# Designing a minibinder for a bacterial Cro/C1-type helix-turn-helix protein

This site poses a problem of mixed chemistry. A short loop and the helices beside it expose polar backbone, hydrophobic side chains and charges of both signs, so a binder has to cover the greasy patches without leaving buried polar groups unpaired. The target was a bacterial protein containing a Cro/C1-type HTH DNA-binding domain.

Target sequence: MTDVVALRKCIEDSGMTMVFISNKTGMLRETLYNRLSDKKSDFKASEIIKLSDVLGLSNKERDAIFFANESELNSRTEDEAKEVV

Starting binder: SRSLLEEERNMDSPANVARFLRRHLDIIDRRLRRGRLQIPEPREIVEQGIFASAEEARGRMKDPEKRRRVGRAIRGARRRIRRIIRAARRRAR

Predicted complex (target, then binder):
């Protein structure tokens, strides 16, 4: 399961725009935005590799984001969805 | 409409572009001061990553005056990010 809140924060903290990430990964911006807004988003393996590469994620960071614990994810995403930043 | 990602989607005016750039650079500056963000290289790739959406928004504006206002905002923000990165590199020594 993808921890969408952690991924969104990682992207925002990276300093990269969605236009740039879209260009580097080959993912459509609409796809990226839809995946980030959907609590049940699953990324393809190729997408995970490309996003991890663009964002400079370690294996631990990648696994924490894209292979999150389902129970912990549901609790966290509800809390993080209330934050402005 | 409150997250930085949502602001990026809604850059349909020079004012919205300027607001996005200011907020975006504030976040980058904070991350660099805290040591969370590595100093990126090469500088051209960093600037492409930061400014791609604002440049695209400028290109979509048909009004020459709006394009000019966005151009000025981008140039100012490019000066600011260069200062931010330079300061971060000095702190890392």
């Amino acid at each position: 399961m993808t921890d969408v809140v952690a991924l969104r924060k990682c992207i925002e903290d990276s300093g990269m725009t969605m236009v740039f990430i879209s260009n580097k990964t080959g993912m459509l911006r609409e796809t990226l935005y839809n995946r980030l807004s959907d609590k049940k988003s699953d990324f393809k393996a190729s997408e995970i590799i490309k996003l991890s590469d663009v964002l400079g994620l370690s294996n631990k960071e990648r696994d924490a984001i894209f292979f999150a614990n389902e129970s912990e994810l549901n609790s966290r995403t509800e809390d993080e969805a209330k934050e402005v930043v | 409409s409150r997250s930085l990602l949502e602001e990026e989607r809604n850059m349909d005016s020079p004012a919205n572009v300027a607001r996005f750039l200011r907020r975006h650079l504030d976040i980058i500056d904070r991350r660099l001061r805290r040591g969370r963000l590595q100093i990126p290289e090469p500088r051209e790739i960093v600037e492409q990553g930061i400014f791609a959406s604002a440049e695209e928004a400028r290109g979509r504006m048909k009004d020459p005056e709006k394009r000019r206002r966005v151009g000025r905002a981008i140039r100012g923000a490019r000066r600011r990010i260069r200062r931010i990165i330079r300061a971060a590199r000095r702190r890392a020594r």

All structures and binding outcomes here came from computational predictions, and none was measured. Each candidate was made from the incumbent, the best design up to that point, and compared with it.

## 1. E8A

E8A scored far below the starting design. Glu8, in the binder's first helix, had rested against target Thr17 and Met18 and hydrogen-bonded to the backbone of Met18 and Val19. Those two residues begin a helix, where exposed NH groups suit a carboxylate. Alanine cannot supply such a cap, which probably explains why no reliable binding mode emerged.

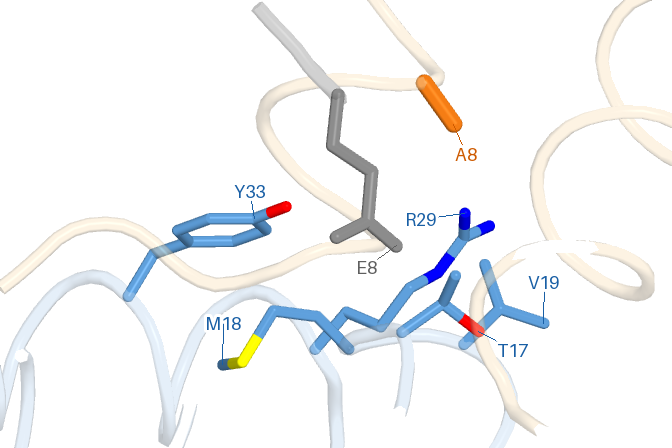
E8A overlaid on the earlier pose, with the old side chain gray, the new one orange, and target residues including Thr17, Met18 and Val19 blue. These views use one predicted model apiece and draw its polar contacts as dashes; a bond that most other predictions lack is treated as absent in the text.

## 2. G49F

With G49F, computed binding went down sharply. Binder Gly49, in the third helix, had approached closely enough to hydrogen-bond to target Thr17 through its backbone. The variant could not be placed with confidence, plausibly because such a close approach left no room for a phenyl ring.

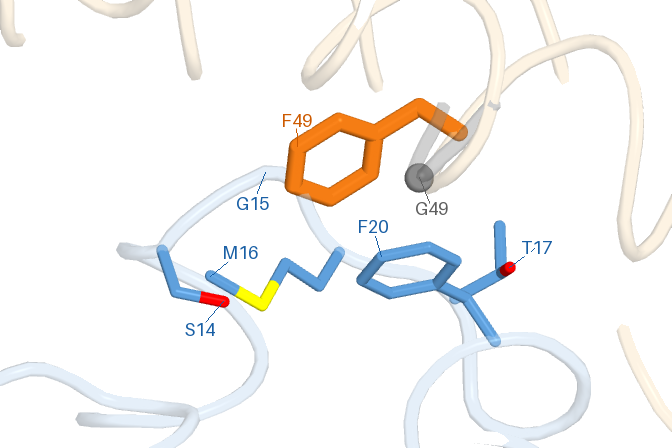
G49F on the earlier pose, near target Gly15, Met16, Thr17 and Phe20.

## 3. E8R

E8R came in far below the incumbent. The hydrogen bonds from binder Glu8 to target Met18 and Val19 gave way to an uncertain complex. Arginine is long and polar, but its side chain donates hydrogen bonds, making it an unlikely partner for backbone NH groups.

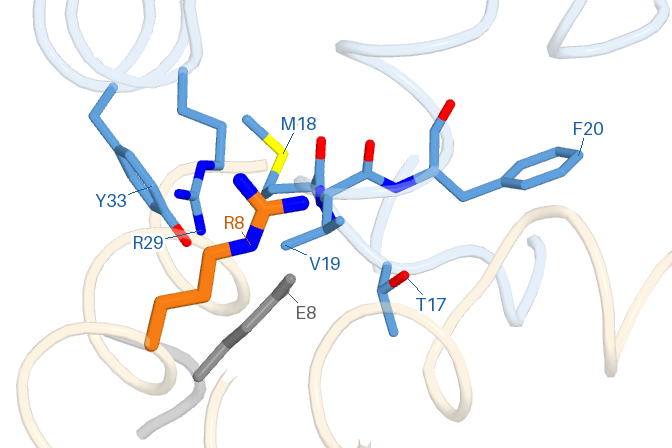
E8R superimposed on the earlier pose, with target Thr17, Met18, Val19 and Arg29.

## 4. E8S/L37M

The pair E8S/L37M sent computed binding steeply down, and no dependable pose remained. Serine can accept a hydrogen bond but was probably too short to reach the target backbone as binder Glu8 had. Leu37, in a binder loop, had leaned on target Ser14, and the effect of a more flexible methionine there could not be separated out.

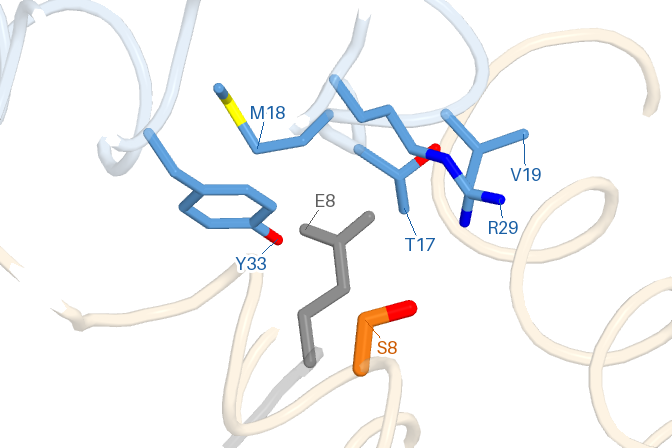
E8S on the earlier pose, facing target Thr17, Met18 and Val19.

## 5. L5V/I50E

L5V/I50E scored far below the incumbent, with no clear docking arrangement. In the binder's first helix, Leu5 had nestled against target Arg8, Glu12 and Met18, while Ile50 in its third helix only grazed target Gly15 and Thr17. Valine shortens the reach of the first, and glutamate puts a charge near the target loop. Either could have caused the loss.

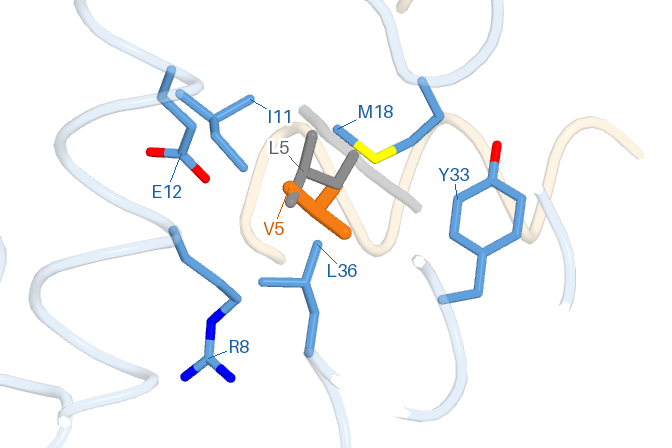
L5V among target Arg8, Ile11, Glu12, Met18 and Tyr33.

## 6. R60F

Computed binding fell a long way with R60F. Binder Arg60, in the third helix, had sat near target Arg29, so removing its positive charge might have relieved some repulsion. Instead the prediction no longer settled on a complex, a result the contacts did not explain.

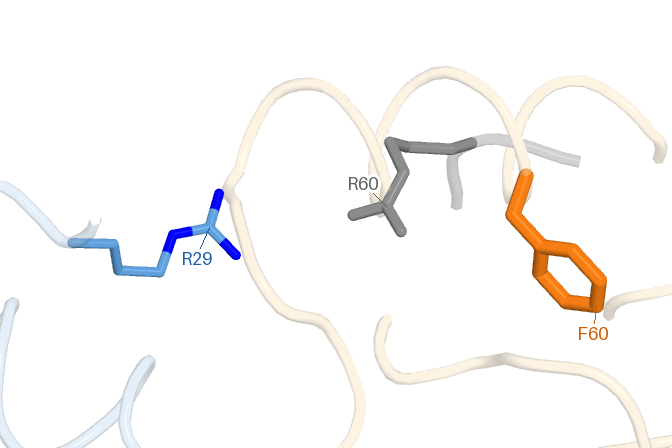
R60F overlaid on the earlier pose, beside target Arg29.

## 7. E8M

E8M also scored far below the incumbent, and its placement was unreliable. Methionine has roughly the reach of binder Glu8 and could in principle lie against target Thr17 and Met18. It is a poor hydrogen-bond acceptor, however, which suggested that length and packing could not replace the carboxylate.

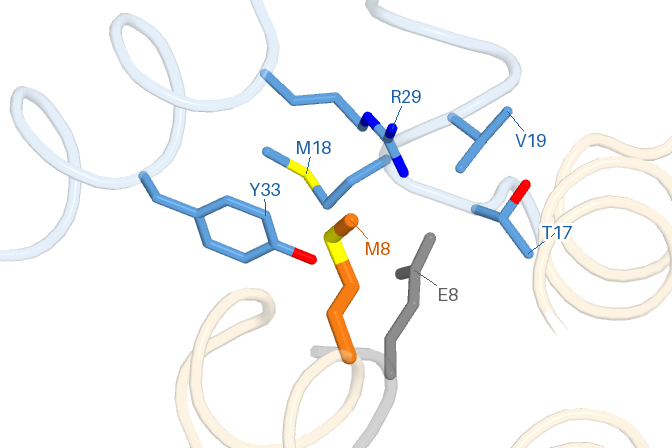
E8M on the earlier pose, next to target Thr17, Met18 and Val19.

## 8. E8F/G49F

Combining E8F/G49F drove computed binding far down and left no credible pose. Binder Glu8 and Gly49 had both hydrogen-bonded to the target stretch from Thr17 to Val19, and both now carried bulky rings. G49F had already been very damaging alone, so this candidate said little about E8F itself.

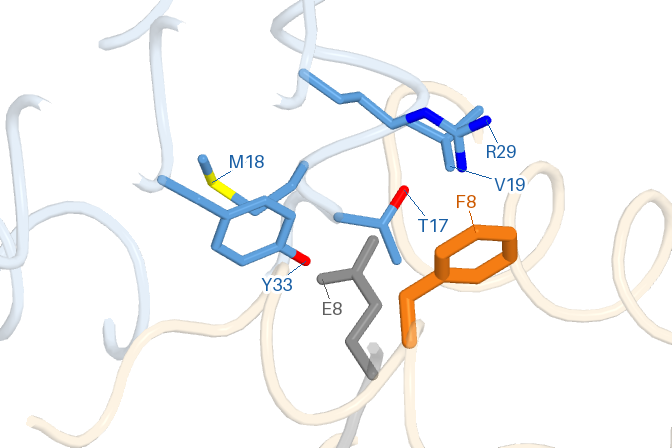
E8F laid over the earlier pose, with target Thr17, Met18, Val19 and Tyr33.

## 9. A52L/E56P

A52L/E56P scored about level with the incumbent and was not carried forward. In the binder's third helix, Ala52 had touched target Val19 and Phe20, whereas Leu52 touched only Val19. Binder Glu56 had formed a salt bridge with target Arg29, while proline, which tends to disturb helices, made no lasting contact.

The binder also shifted. Its Gly49 lost a hydrogen bond to target Thr17, but its Ser3, Leu4 and Leu5 gained packing against target Glu12, Gly15 and Ile11, respectively. Gains near the binder's N-terminus may have offset the losses along its third helix.

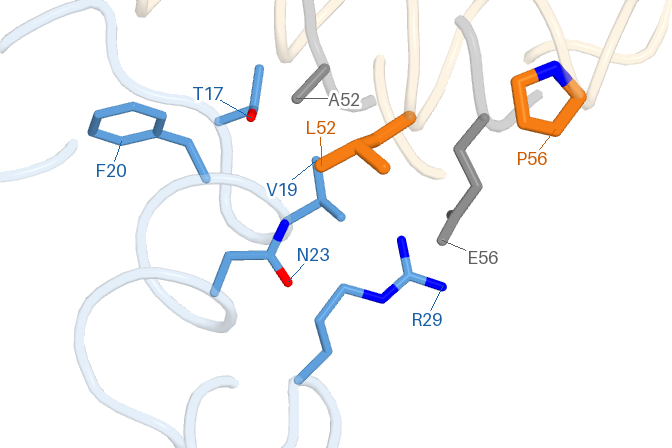
A52L/E56P with target Val19, Phe20, Asn23 and Arg29.

## 10. Q48G

Q48G scored far above the starting design and became the incumbent. Binder Gln48, in the third helix, had lain against target Phe20. Glycine only brushed target Val19, Phe20 and Asn23, and neighbouring binder Gly49 lost a backbone hydrogen bond to target Thr17.

These contacts alone did not explain the gain. One possibility is that removing a polar side chain from beside the aromatic ring let the surrounding binder surface settle more comfortably, enough to outweigh glycine's usual cost in a helix.

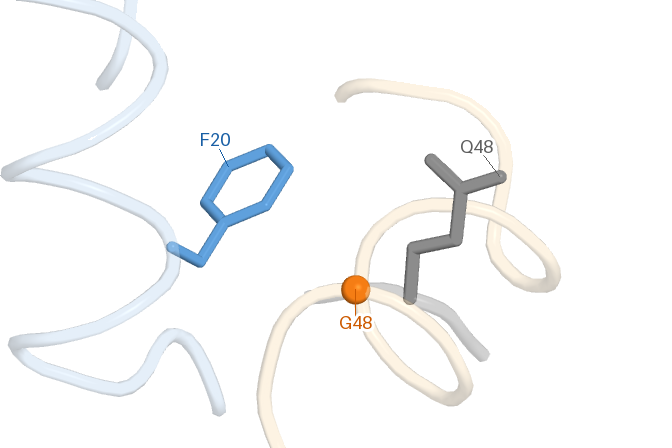
Q48G beside target Phe20.

## 11. E8R

On the Q48G background, E8R again took computed binding far down. Binder Glu8 had kept its hydrogen bonds to the backbone of target Met18 and Val19, and arginine gave no trustworthy complex. The apparent need for an acceptor here had survived the change in the third helix.

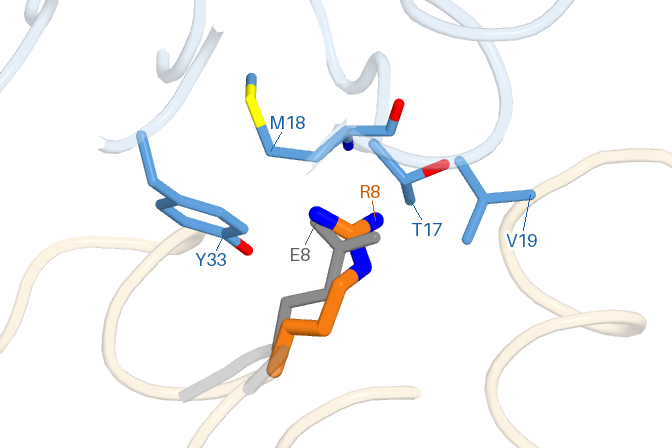
E8R on the earlier design's pose, near target Thr17, Met18, Val19 and Tyr33.

## 12. R9I/H24K

R9I/H24K landed far below the incumbent, without a well-defined pose. Binder Arg9, in the first helix, had lain against target Tyr33, and binder His24, in the second, against target Gly15. Isoleucine lacks arginine's reach, and lysine lacks a flat ring to set against exposed backbone. Either change, or both, may have mattered.

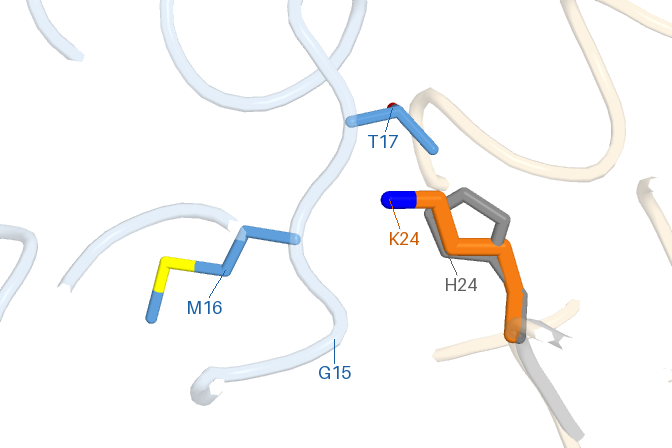
H24K overlaid on the earlier pose, by target Gly15, Met16 and Thr17.

## 13. S3R/F20R

For S3R/F20R, computed binding went down heavily. Ser3, in the binder's N-terminal loop, had lightly touched target Arg8 and Glu12, while Arg3 found no consistent partner. In the binder's second helix, Phe20 had covered target Thr17, whereas Arg20 lay against target Gly15 and hydrogen-bonded to its backbone. The binder adopted a different pose, so the new bond apparently belonged to a poorer overall fit.

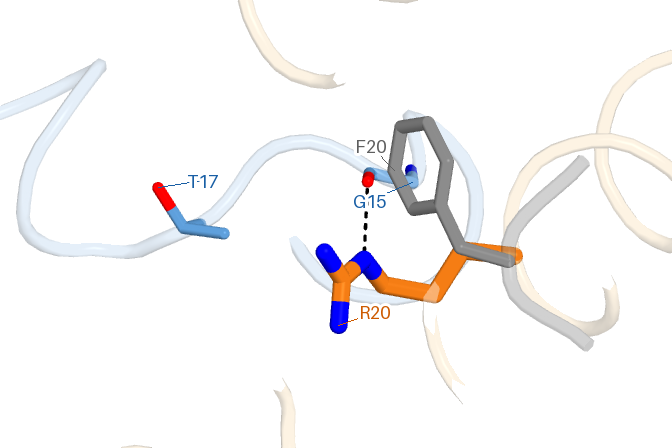
F20R with target Gly15 and Thr17, the old binder superimposed on the new pose.

## 14. S53D

S53D scored far below the incumbent. Binder Ser53, in the third helix, had by now only glancing contact with target Thr17 and Val19, yet aspartate left the binding mode unresolved. A larger, charged group may have been costly to shield from water beside the valine.

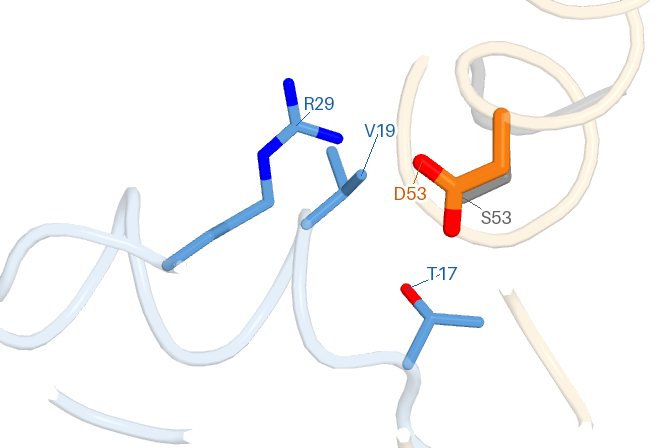
S53D on the earlier pose, near target Thr17, Val19 and Arg29.

## 15. E8D/E56N

E8D/E56N brought computed binding far down, and no convincing complex formed. Aspartate kept the charge of binder Glu8 but, being one methylene shorter, may have fallen short of the backbone of target Met18 and Val19. Asparagine removed the charge that paired binder Glu56 with target Arg29. Candidate 9 had lost that bridge without a net penalty, which pointed toward E8D, although neither substitution was tested alone.

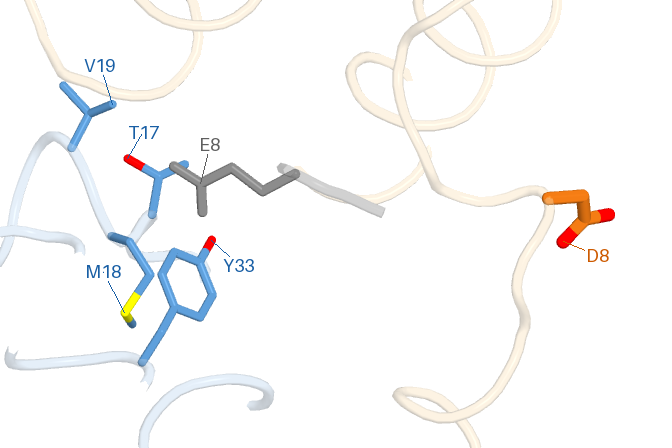
E8D laid over the earlier pose, with target Thr17, Met18 and Val19.

## 16. F20Q/I50L

F20Q/I50L finished far below the incumbent, with an uncertain pose. Binder Phe20 had pressed against target Thr17, and binder Ile50 had skimmed target Gly15 and Thr17. Glutamine replaced a broad nonpolar face with an amide, and leucine moved a branch point. Together they may have spoiled the fit around the threonine.

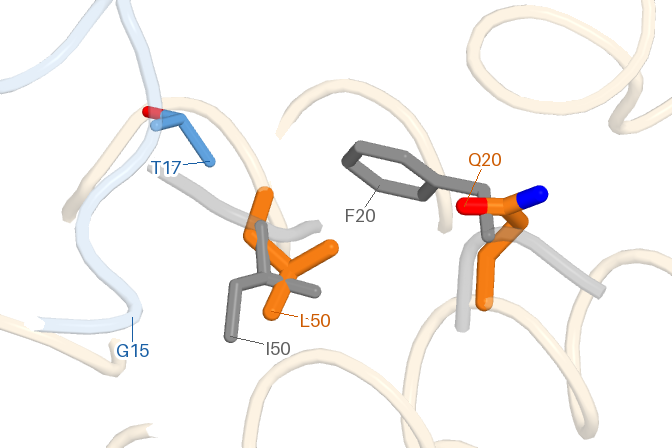
F20Q/I50L around target Gly15 and Thr17.

## 17. L5I/P40S

With L5I/P40S, computed binding went up, and both substitutions were kept. In the incumbent, binder Leu5 had contacted target Arg8 and Glu12 and made a backbone hydrogen bond to target Tyr33. Ile5 fitted against target Arg8, Ile11, Glu12 and Tyr33. Binder Pro40, in a loop, had touched target Met16 and Phe20, while serine held no stable contact.

Elsewhere, binder Ser3 gained a hydrogen bond to target Arg8, and salt bridges appeared from binder Glu6 to target Arg8 and from binder Arg9 to target Glu30. Isoleucine branches like valine but keeps leucine's bulk, and it may have seated the first helix better. A more flexible loop could also have helped, so neither substitution earned sole credit.

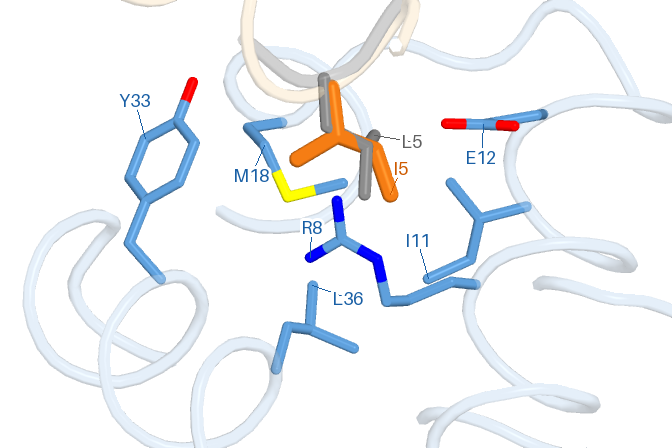
L5I among target Arg8, Ile11, Glu12 and Tyr33.

## The best design and what the target wants

The best design was candidate 17, which carried L5I/P40S/Q48G and scored far above the start, with a confidently predicted interface.

Final binder: SRSLIEEERNMDSPANVARFLRRHLDIIDRRLRRGRLQISEPREIVEGGIFASAEEARGRMKDPEKRRRVGRAIRGARRRIRRIIRAARRRAR

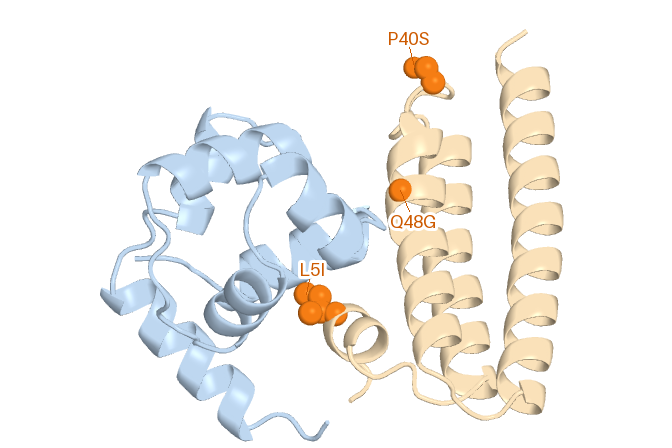
The whole final complex, with the target pale blue, the binder pale orange and the L5I/P40S/Q48G positions as orange spheres.

The predictions most consistently favored glutamate at binder position 8, reaching the backbone of target Met18 and Val19. Every candidate that replaced it scored far lower, including the single changes to alanine, methionine and arginine. Around it, the favored design had hydrophobic Ile5 against target Ile11 and Tyr33, Ser3 and Leu4 engaging target Glu12, and acidic Glu6 and basic Arg9 opposite target Arg8 and Glu30.

Over the target loop, the models favored close, mostly nonpolar cover: binder Phe20 and Ile50 on target Thr17, binder His24 and Ile27 on target Gly15, and binder Ile45 on target Met16 and Phe20. Glycine was much preferred to glutamine at binder position 48. Binder Arg31 hydrogen-bonded to the backbone of target Ser14, while binder Glu44 and Glu56 paired with target Lys24 and Arg29, though the latter bridge appeared dispensable in one shifted pose.

The predictions argued against a bulky ring at binder position 49, aspartate at 53 and, for unclear reasons, phenylalanine at 60. Polar replacements for binder Phe20 also fared poorly, but they were tried only alongside other substitutions, so that warning is less certain.